# Substitutions in a minibinder against a Nonlabens DUF306 domain-containing protein

Target, a DUF306 domain-containing protein from Nonlabens: MKTFVSIFLVGFLLISLNSCDETRQVLNTGSRVELNGSYNVTQLNGTTVNNNQTINFNGLGKTVSGNAGCNTYNASFTIETYQLTIGDVALTRKSCPDMKAENDFLAALDKVTSYQKTDGTLNLLDANNNIVIKAAAAN

Starting minibinder: DSEFKRLVKEVSEKIKIVEALIDEQEELDDNKEIRKVAKKILKLLKEYFKEAKKNKDKEMLKMIIDNLEELIEALRALIAKMAARLAAQQQ

Here is the predicted structure of the unmutated complex.
Amino acid sequence: MKTFVSIFLVGFLLISLNSCDETRQVLNTGSRVELNGSYNVTQLNGTTVNNNQTINFNGLGKTVSGNAGCNTYNASFTIETYQLTIGDVALTRKSCPDMKAENDFLAALDKVTSYQKTDGTLNLLDANNNIVIKAAAAN
Amino acid sequence: DSEFKRLVKEVSEKIKIVEALIDEQEELDDNKEIRKVAKKILKLLKEYFKEAKKNKDKEMLKMIIDNLEELIEALRALIAKMAARLAAQQQ
Repeated sequence: MKTFVSIFLVGFLLISLNSCDETRQVLNTGSRVELNGSYNVTQLNGTTVNNNQTINFNGLGKTVSGNAGCNTYNASFTIETYQLTIGDVALTRKSCPDMKAENDFLAALDKVTSYQKTDGTLNLLDANNNIVIKAAAAN
Repeated sequence: DSEFKRLVKEVSEKIKIVEALIDEQEELDDNKEIRKVAKKILKLLKEYFKEAKKNKDKEMLKMIIDNLEELIEALRALIAKMAARLAAQQQ
């Protein structure tokens, strides 16, 4: 009796470990919700910046938005197994005397394929795992 | 006003559904890590729910509902797959 119960429980546990696709769906939702927040950009490509550039992840609504320097921007995003995909960026159409900061930010944002978040710091990484954007939680 | 109250009730009901699905997954002893993640997601959604109620933020309530529905769908699919595997094992 006890031996049959133990063998059955071991078999049940082994079957449970093979549910990768459904597990991934829950983990993707968790990552998206955890990413939710507002961030102030502090570095672009390793260089410290102070351009009032912001990143606001709406993890519930699956959108990202903020101030790119001159214009405001918005896009959709998705997360799959910690891979962050940012969709087509929509911008307002203002002209400012110096567009370099905005162009640098948008170029960095275009390279983003993943993220890391630790203790109020958000790192956005490119396909080579280089940090292209570093941002601090704005609270 | 009546839409706000309806949305609050819907969030409360879907939270209870998620809680029941987590308990059902726990009975299967299927994946302790996924249960931890699901509980973390639910905790965060409850925190957002509290803020949305305080601010009477209907758009936030709708987004919380969408996220609860997504979690419900994922948990139901996981439970159904494990139930099917268990039935197949008993053949």

All structures were predicted, and every effect on binding reflects a model's assessment of the interface rather than a measurement.

## 1. L28Y and L86F

The L28Y/L86F mutant was predicted to be neutral, so the starting design remained the running best. Neither binder position, in helices 1 and 3 respectively, engaged the target consistently with leucine or with an aromatic ring.

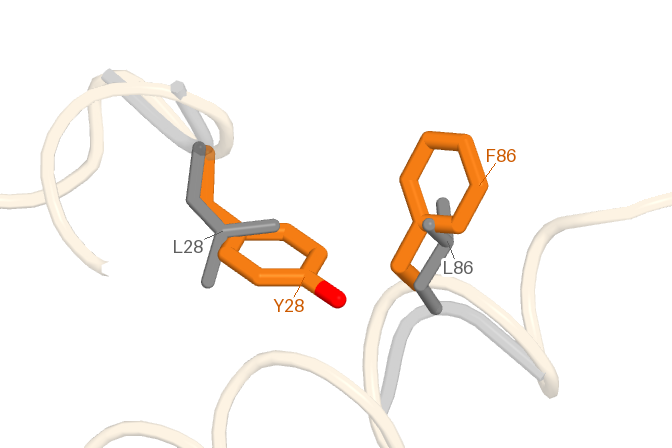
L28Y and L86F, with the old binder superposed on the new pose (old side chains gray, new orange; target residues, blue in close-ups, are too distant to appear). Dashes in these pictures mark polar contacts in a single prediction; the text goes by what most predictions agree on, which may be fewer bonds.

## 2. M60V

Predicted binding was essentially unchanged by M60V, which was not retained. At this helix 3 position, both methionine and the shorter valine only grazed target Leu60. A new contact between binder Leu71 and target Val26 brought no evident benefit.

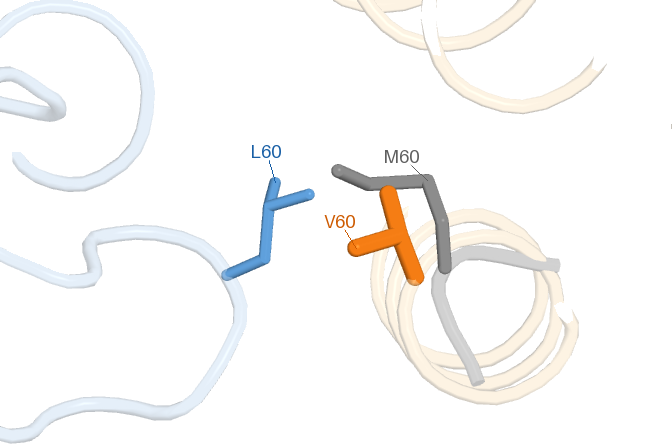
M60V beside target Leu60.

## 3. A38R and L86G

The calculation disfavored A38R with L86G, and the pair was dropped. Binder Ala38 in helix 2 had lightly touched target Val26, while Leu86 had no stable contact. The mutant could not be placed reliably. Arginine may have crowded the interface, or glycine may have loosened helix 3.

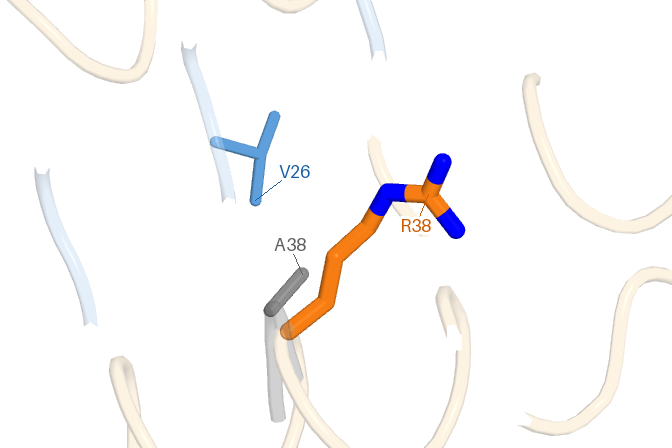
A38R near target Val26, with the mutant superposed on the earlier design's pose.

## 4. D30I

D30I made no appreciable difference by the score and was set aside. This binder loop position formed no lasting target contact as either an acidic or a hydrophobic residue, although binder Ala77 came to rest against target Glu22.

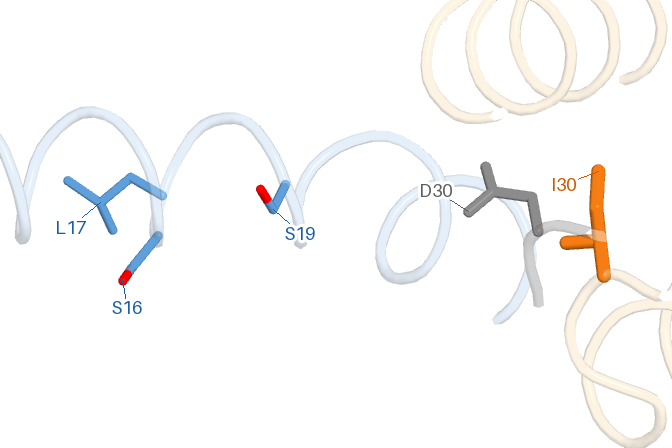
D30I with target Ser16, Leu17 and Ser19.

## 5. Y48W and L78F

Combining Y48W and L78F weakened predicted binding, leaving the starting design in place. Binder Tyr48 in helix 2 had hydrogen-bonded to target Asn36 and lain against Asn36 and Leu60. Binder Leu78 in helix 3 had contacted target Glu22. The mutant's pose was uncertain, and either the lost hydroxyl or the added bulk could have been responsible.

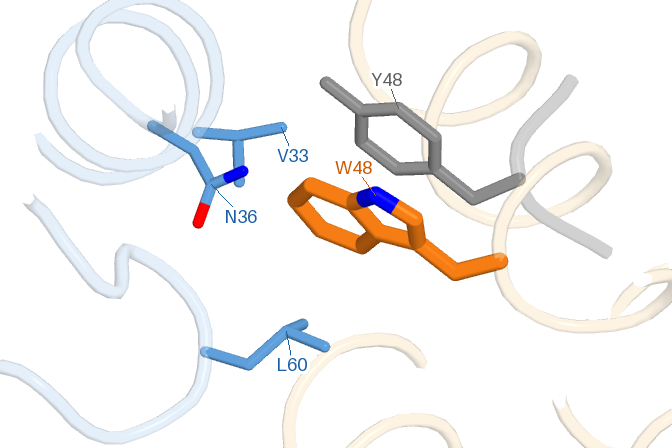
Y48W with target Val33, Asn36 and Leu60.

## 6. M60W

M60W was predicted to be beneficial and became the running best. Where methionine had merely brushed target Leu60, tryptophan lay against both that loop residue and Asn58 in the nearby strand. The broad indole ring probably covered surface that methionine and valine had left exposed.

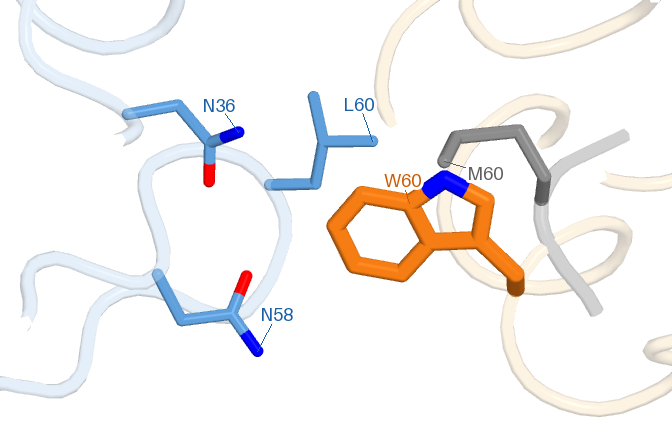
M60W with target Asn36, Asn58 and Leu60.

## 7. A77M and L78M

The A77M/L78M mutant was superior by the score, and both substitutions were carried forward. These helix 3 positions kept their contacts with target Glu22, and Met78 also reached target Val26. Binder Glu70 gained a backbone hydrogen bond with target Gln25. Flexible methionines may have fitted the target helix better, though their separate contributions were unresolved.

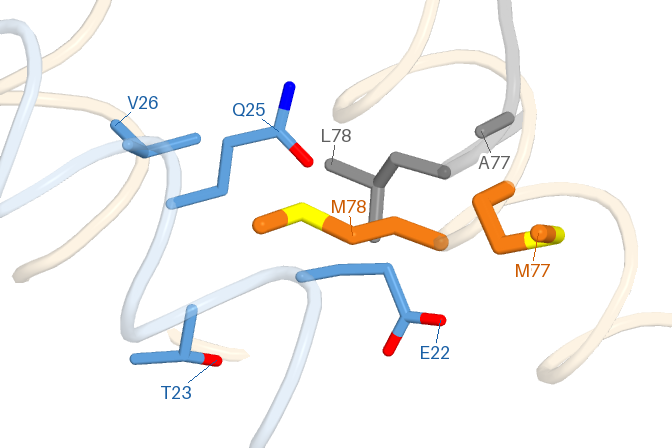
A77M and L78M with target Glu22, Thr23, Gln25 and Val26.

## 8. W60F

Predicted binding was much weaker with W60F, so tryptophan stayed. Phenylalanine preserved the contact with target Leu60 but lost that with Asn58. An aromatic ring alone thus seemed insufficient, and the larger indole was the only side chain tried here that spanned both residues.

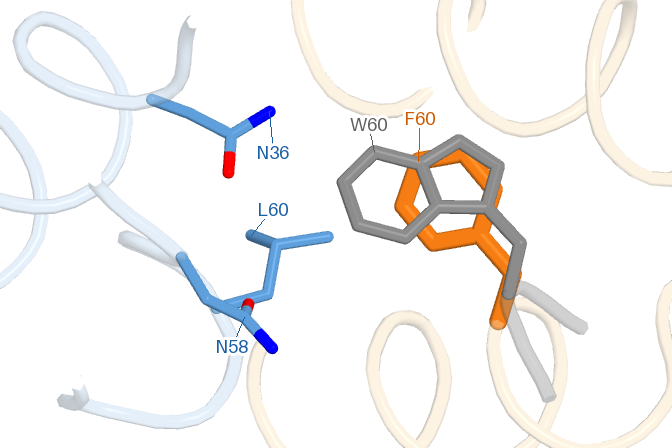
W60F with target Asn36, Asn58 and Leu60.

## 9. L44V and L71A

Together, L44V and L71A were predicted to be strongly deleterious and were rejected. Binder Leu44 in helix 2 had rested against target Val33 and Glu34, and Leu71 in helix 3 against target Val26. No dependable pose emerged. Shortening both side chains plausibly left gaps at the interface or between the binder's helices.

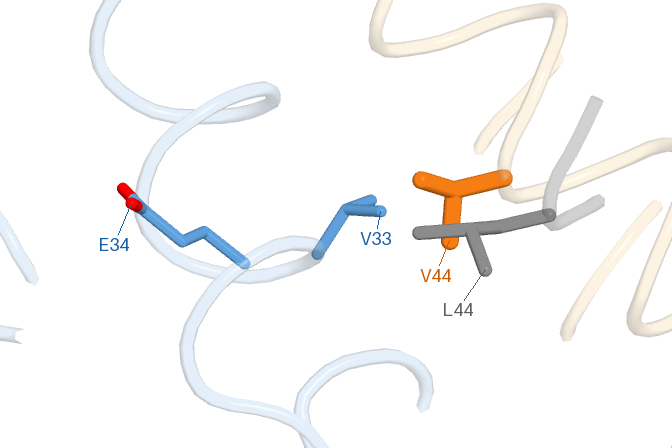
L44V with target Val33 and Glu34.

## 10. E13Y and F49L

The calculation favored E13Y with F49L, making this mutant the running best. Neither binder position, in helices 1 and 2 respectively, had a persistent target contact before or after. Elsewhere, binder Ile34 and Met78 lost contact with target Val26, and the backbone hydrogen bond between binder Glu70 and target Gln25 disappeared. The contacts did not explain the gain.

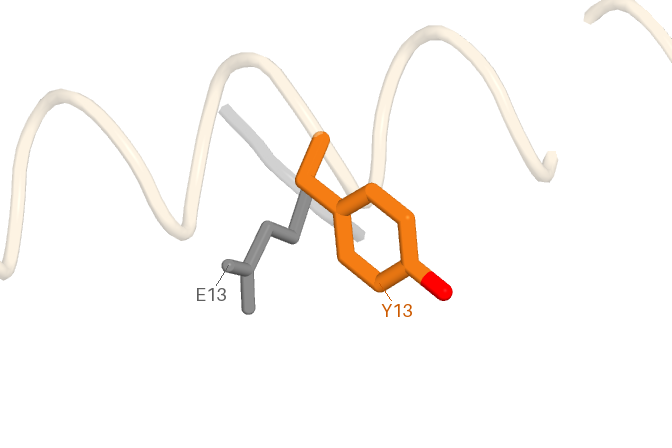
E13Y, with no target residue near enough to be drawn.

## 11. E70K

E70K was far inferior by the score and was discarded. Binder Glu70 in helix 3 had formed salt bridges with target Arg32 and Lys62. The mutant lacked a trustworthy pose, but reversing the charge would be expected to turn that attraction into repulsion.

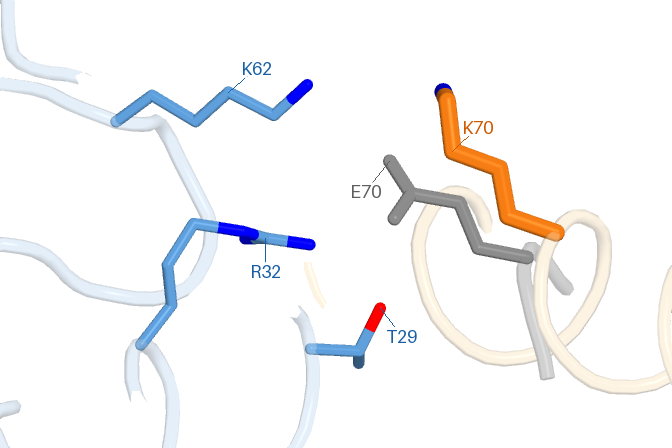
E70K with target Thr29, Arg32 and Lys62.

## 12. I34L and E70V

Pairing I34L with E70V sharply weakened predicted binding, and neither was kept. In helix 2, binder residue 34 still touched target Thr23 but traded Leu27 for Val26. Binder Val70 lost the salt bridges to target Arg32 and Lys62 and only skimmed Gln25 and Thr29. Given the E70K result, removal of the carboxylate was the likelier cause, although I34L may have contributed.

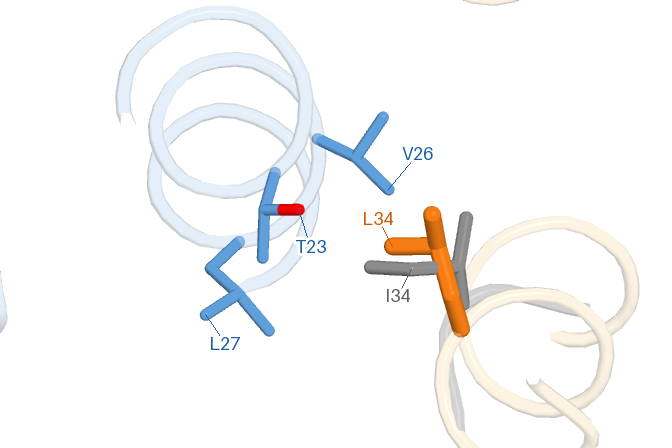
I34L with target Thr23, Val26 and Leu27.

## 13. L45H and I64L

The L45H/I64L mutant was strongly disfavored by the calculation and was not adopted. Binder Leu45 in helix 2 had been marginally in touch with target Val33 and Leu60, and Ile64 in helix 3 with Leu60. His45 now pressed against Val33, and Leu64 against Leu60. Binder Tyr48 also reached target Val33, while binder Leu71 lost target Val26. The closer contacts did not account for the decline, though a polar histidine may have suited this hydrophobic patch poorly.

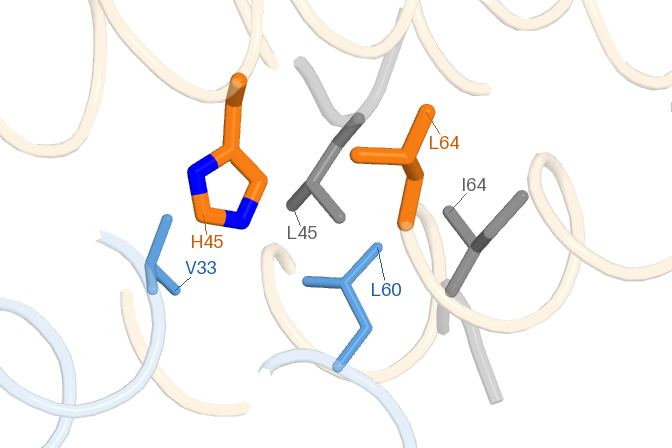
L45H and I64L with target Val33 and Leu60.

## 14. K81P

K81P was predicted to be highly deleterious, and lysine was retained. Binder Lys81 in helix 3 had contacted target Asn18 and Glu22, hydrogen-bonding to the backbone of the former and forming a salt bridge with the latter. Proline touched only target Ile15. Besides removing the charge, it may have distorted the helix, since it lacks a backbone NH.

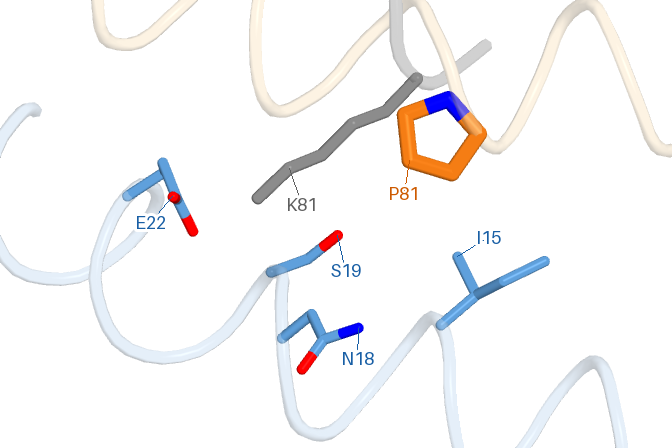
K81P with target Ile15, Asn18, Ser19 and Glu22.

## 15. N67I

With N67I, predicted binding was far weaker, and the running best stood. Binder Asn67 in helix 3 had hydrogen-bonded to target Arg32 and to the backbone of Leu60, against which it also lay. Isoleucine contacted target Thr29 and Leu60 but could form neither bond, suggesting that nonpolar contact was a poor replacement for the amide.

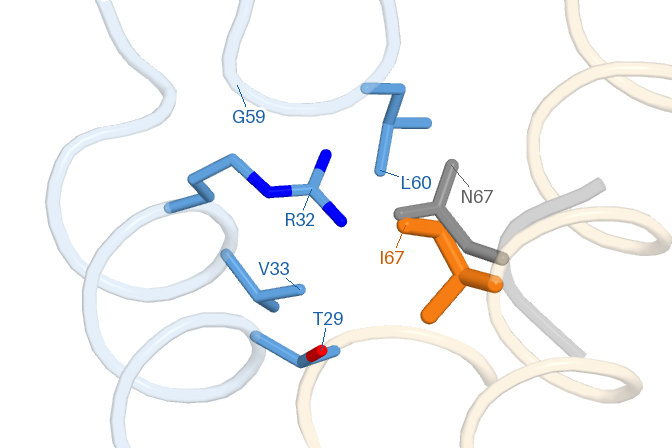
N67I with target Thr29, Arg32, Val33, Gly59 and Leu60.

## 16. A20N and V37F

The A20N/V37F mutant was superior by the score, and both substitutions were kept. Binder position 20 in helix 1 had no regular target contact with either residue. In helix 2, Phe37 kept valine's contacts with target Val26 and Leu27 and extended to Gly30, whose lack of a side chain probably left room for the ring.

Binder Ile34 regained target Val26, and binder Ile41 and Leu45 settled against target Val33. Meanwhile, Ile41 lost target Thr29, binder Leu71 lost target Val26, and binder Tyr48 lost a hydrogen bond to the target Val33 backbone. V37F was the more plausible source of the gain but was not tested alone.

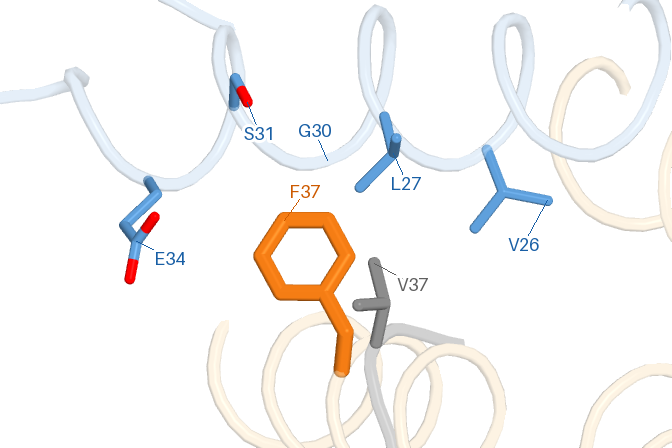
V37F with target Val26, Leu27, Gly30, Ser31 and Glu34.

## Final design and target preferences

The best design overall carried E13Y, A20N, V37F, F49L, M60W, A77M and L78M. It was far superior to the start by the score, and its interface was modelled with confidence.

Final sequence: DSEFKRLVKEVSYKIKIVENLIDEQEELDDNKEIRKFAKKILKLLKEYLKEAKKNKDKEWLKMIIDNLEELIEALRMMIAKMAARLAAQQQ

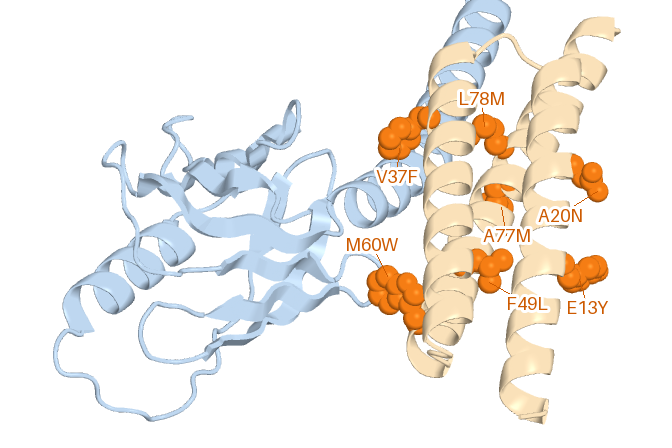
The final complex, with the target pale blue, the binder pale orange and side chains differing from the start as orange spheres.

The predictions favored hydrophobic side chains from binder helix 2 along the helical target surface from Thr23 to Glu34, supplied by Ile34, Phe37, Ile41, Leu44 and Leu45. In helix 3, they favored tryptophan at position 60, covering target Asn36, Asn58 and Leu60, and the methionine pair at 77 and 78, with Met78 against target Glu22 and Thr23.

Polar positions called for complementary partners: an acid at binder position 70 for target Arg32 and Lys62, an amide at 67 for Arg32 and the Leu60 backbone, and lysine at 81 for Glu22. Binder Tyr48 also hydrogen-bonded to target Asn36, and binder Lys40 paired with target Glu34, although neither was varied alone.

The calculations argued against charge reversal at binder position 70, isoleucine at 67, proline at 81 and phenylalanine in place of Trp60. The combinations A38R/L86G, Y48W/L78F, L44V/L71A, I34L/E70V and L45H/I64L were also disfavored, with the responsible substitution in each left uncertain.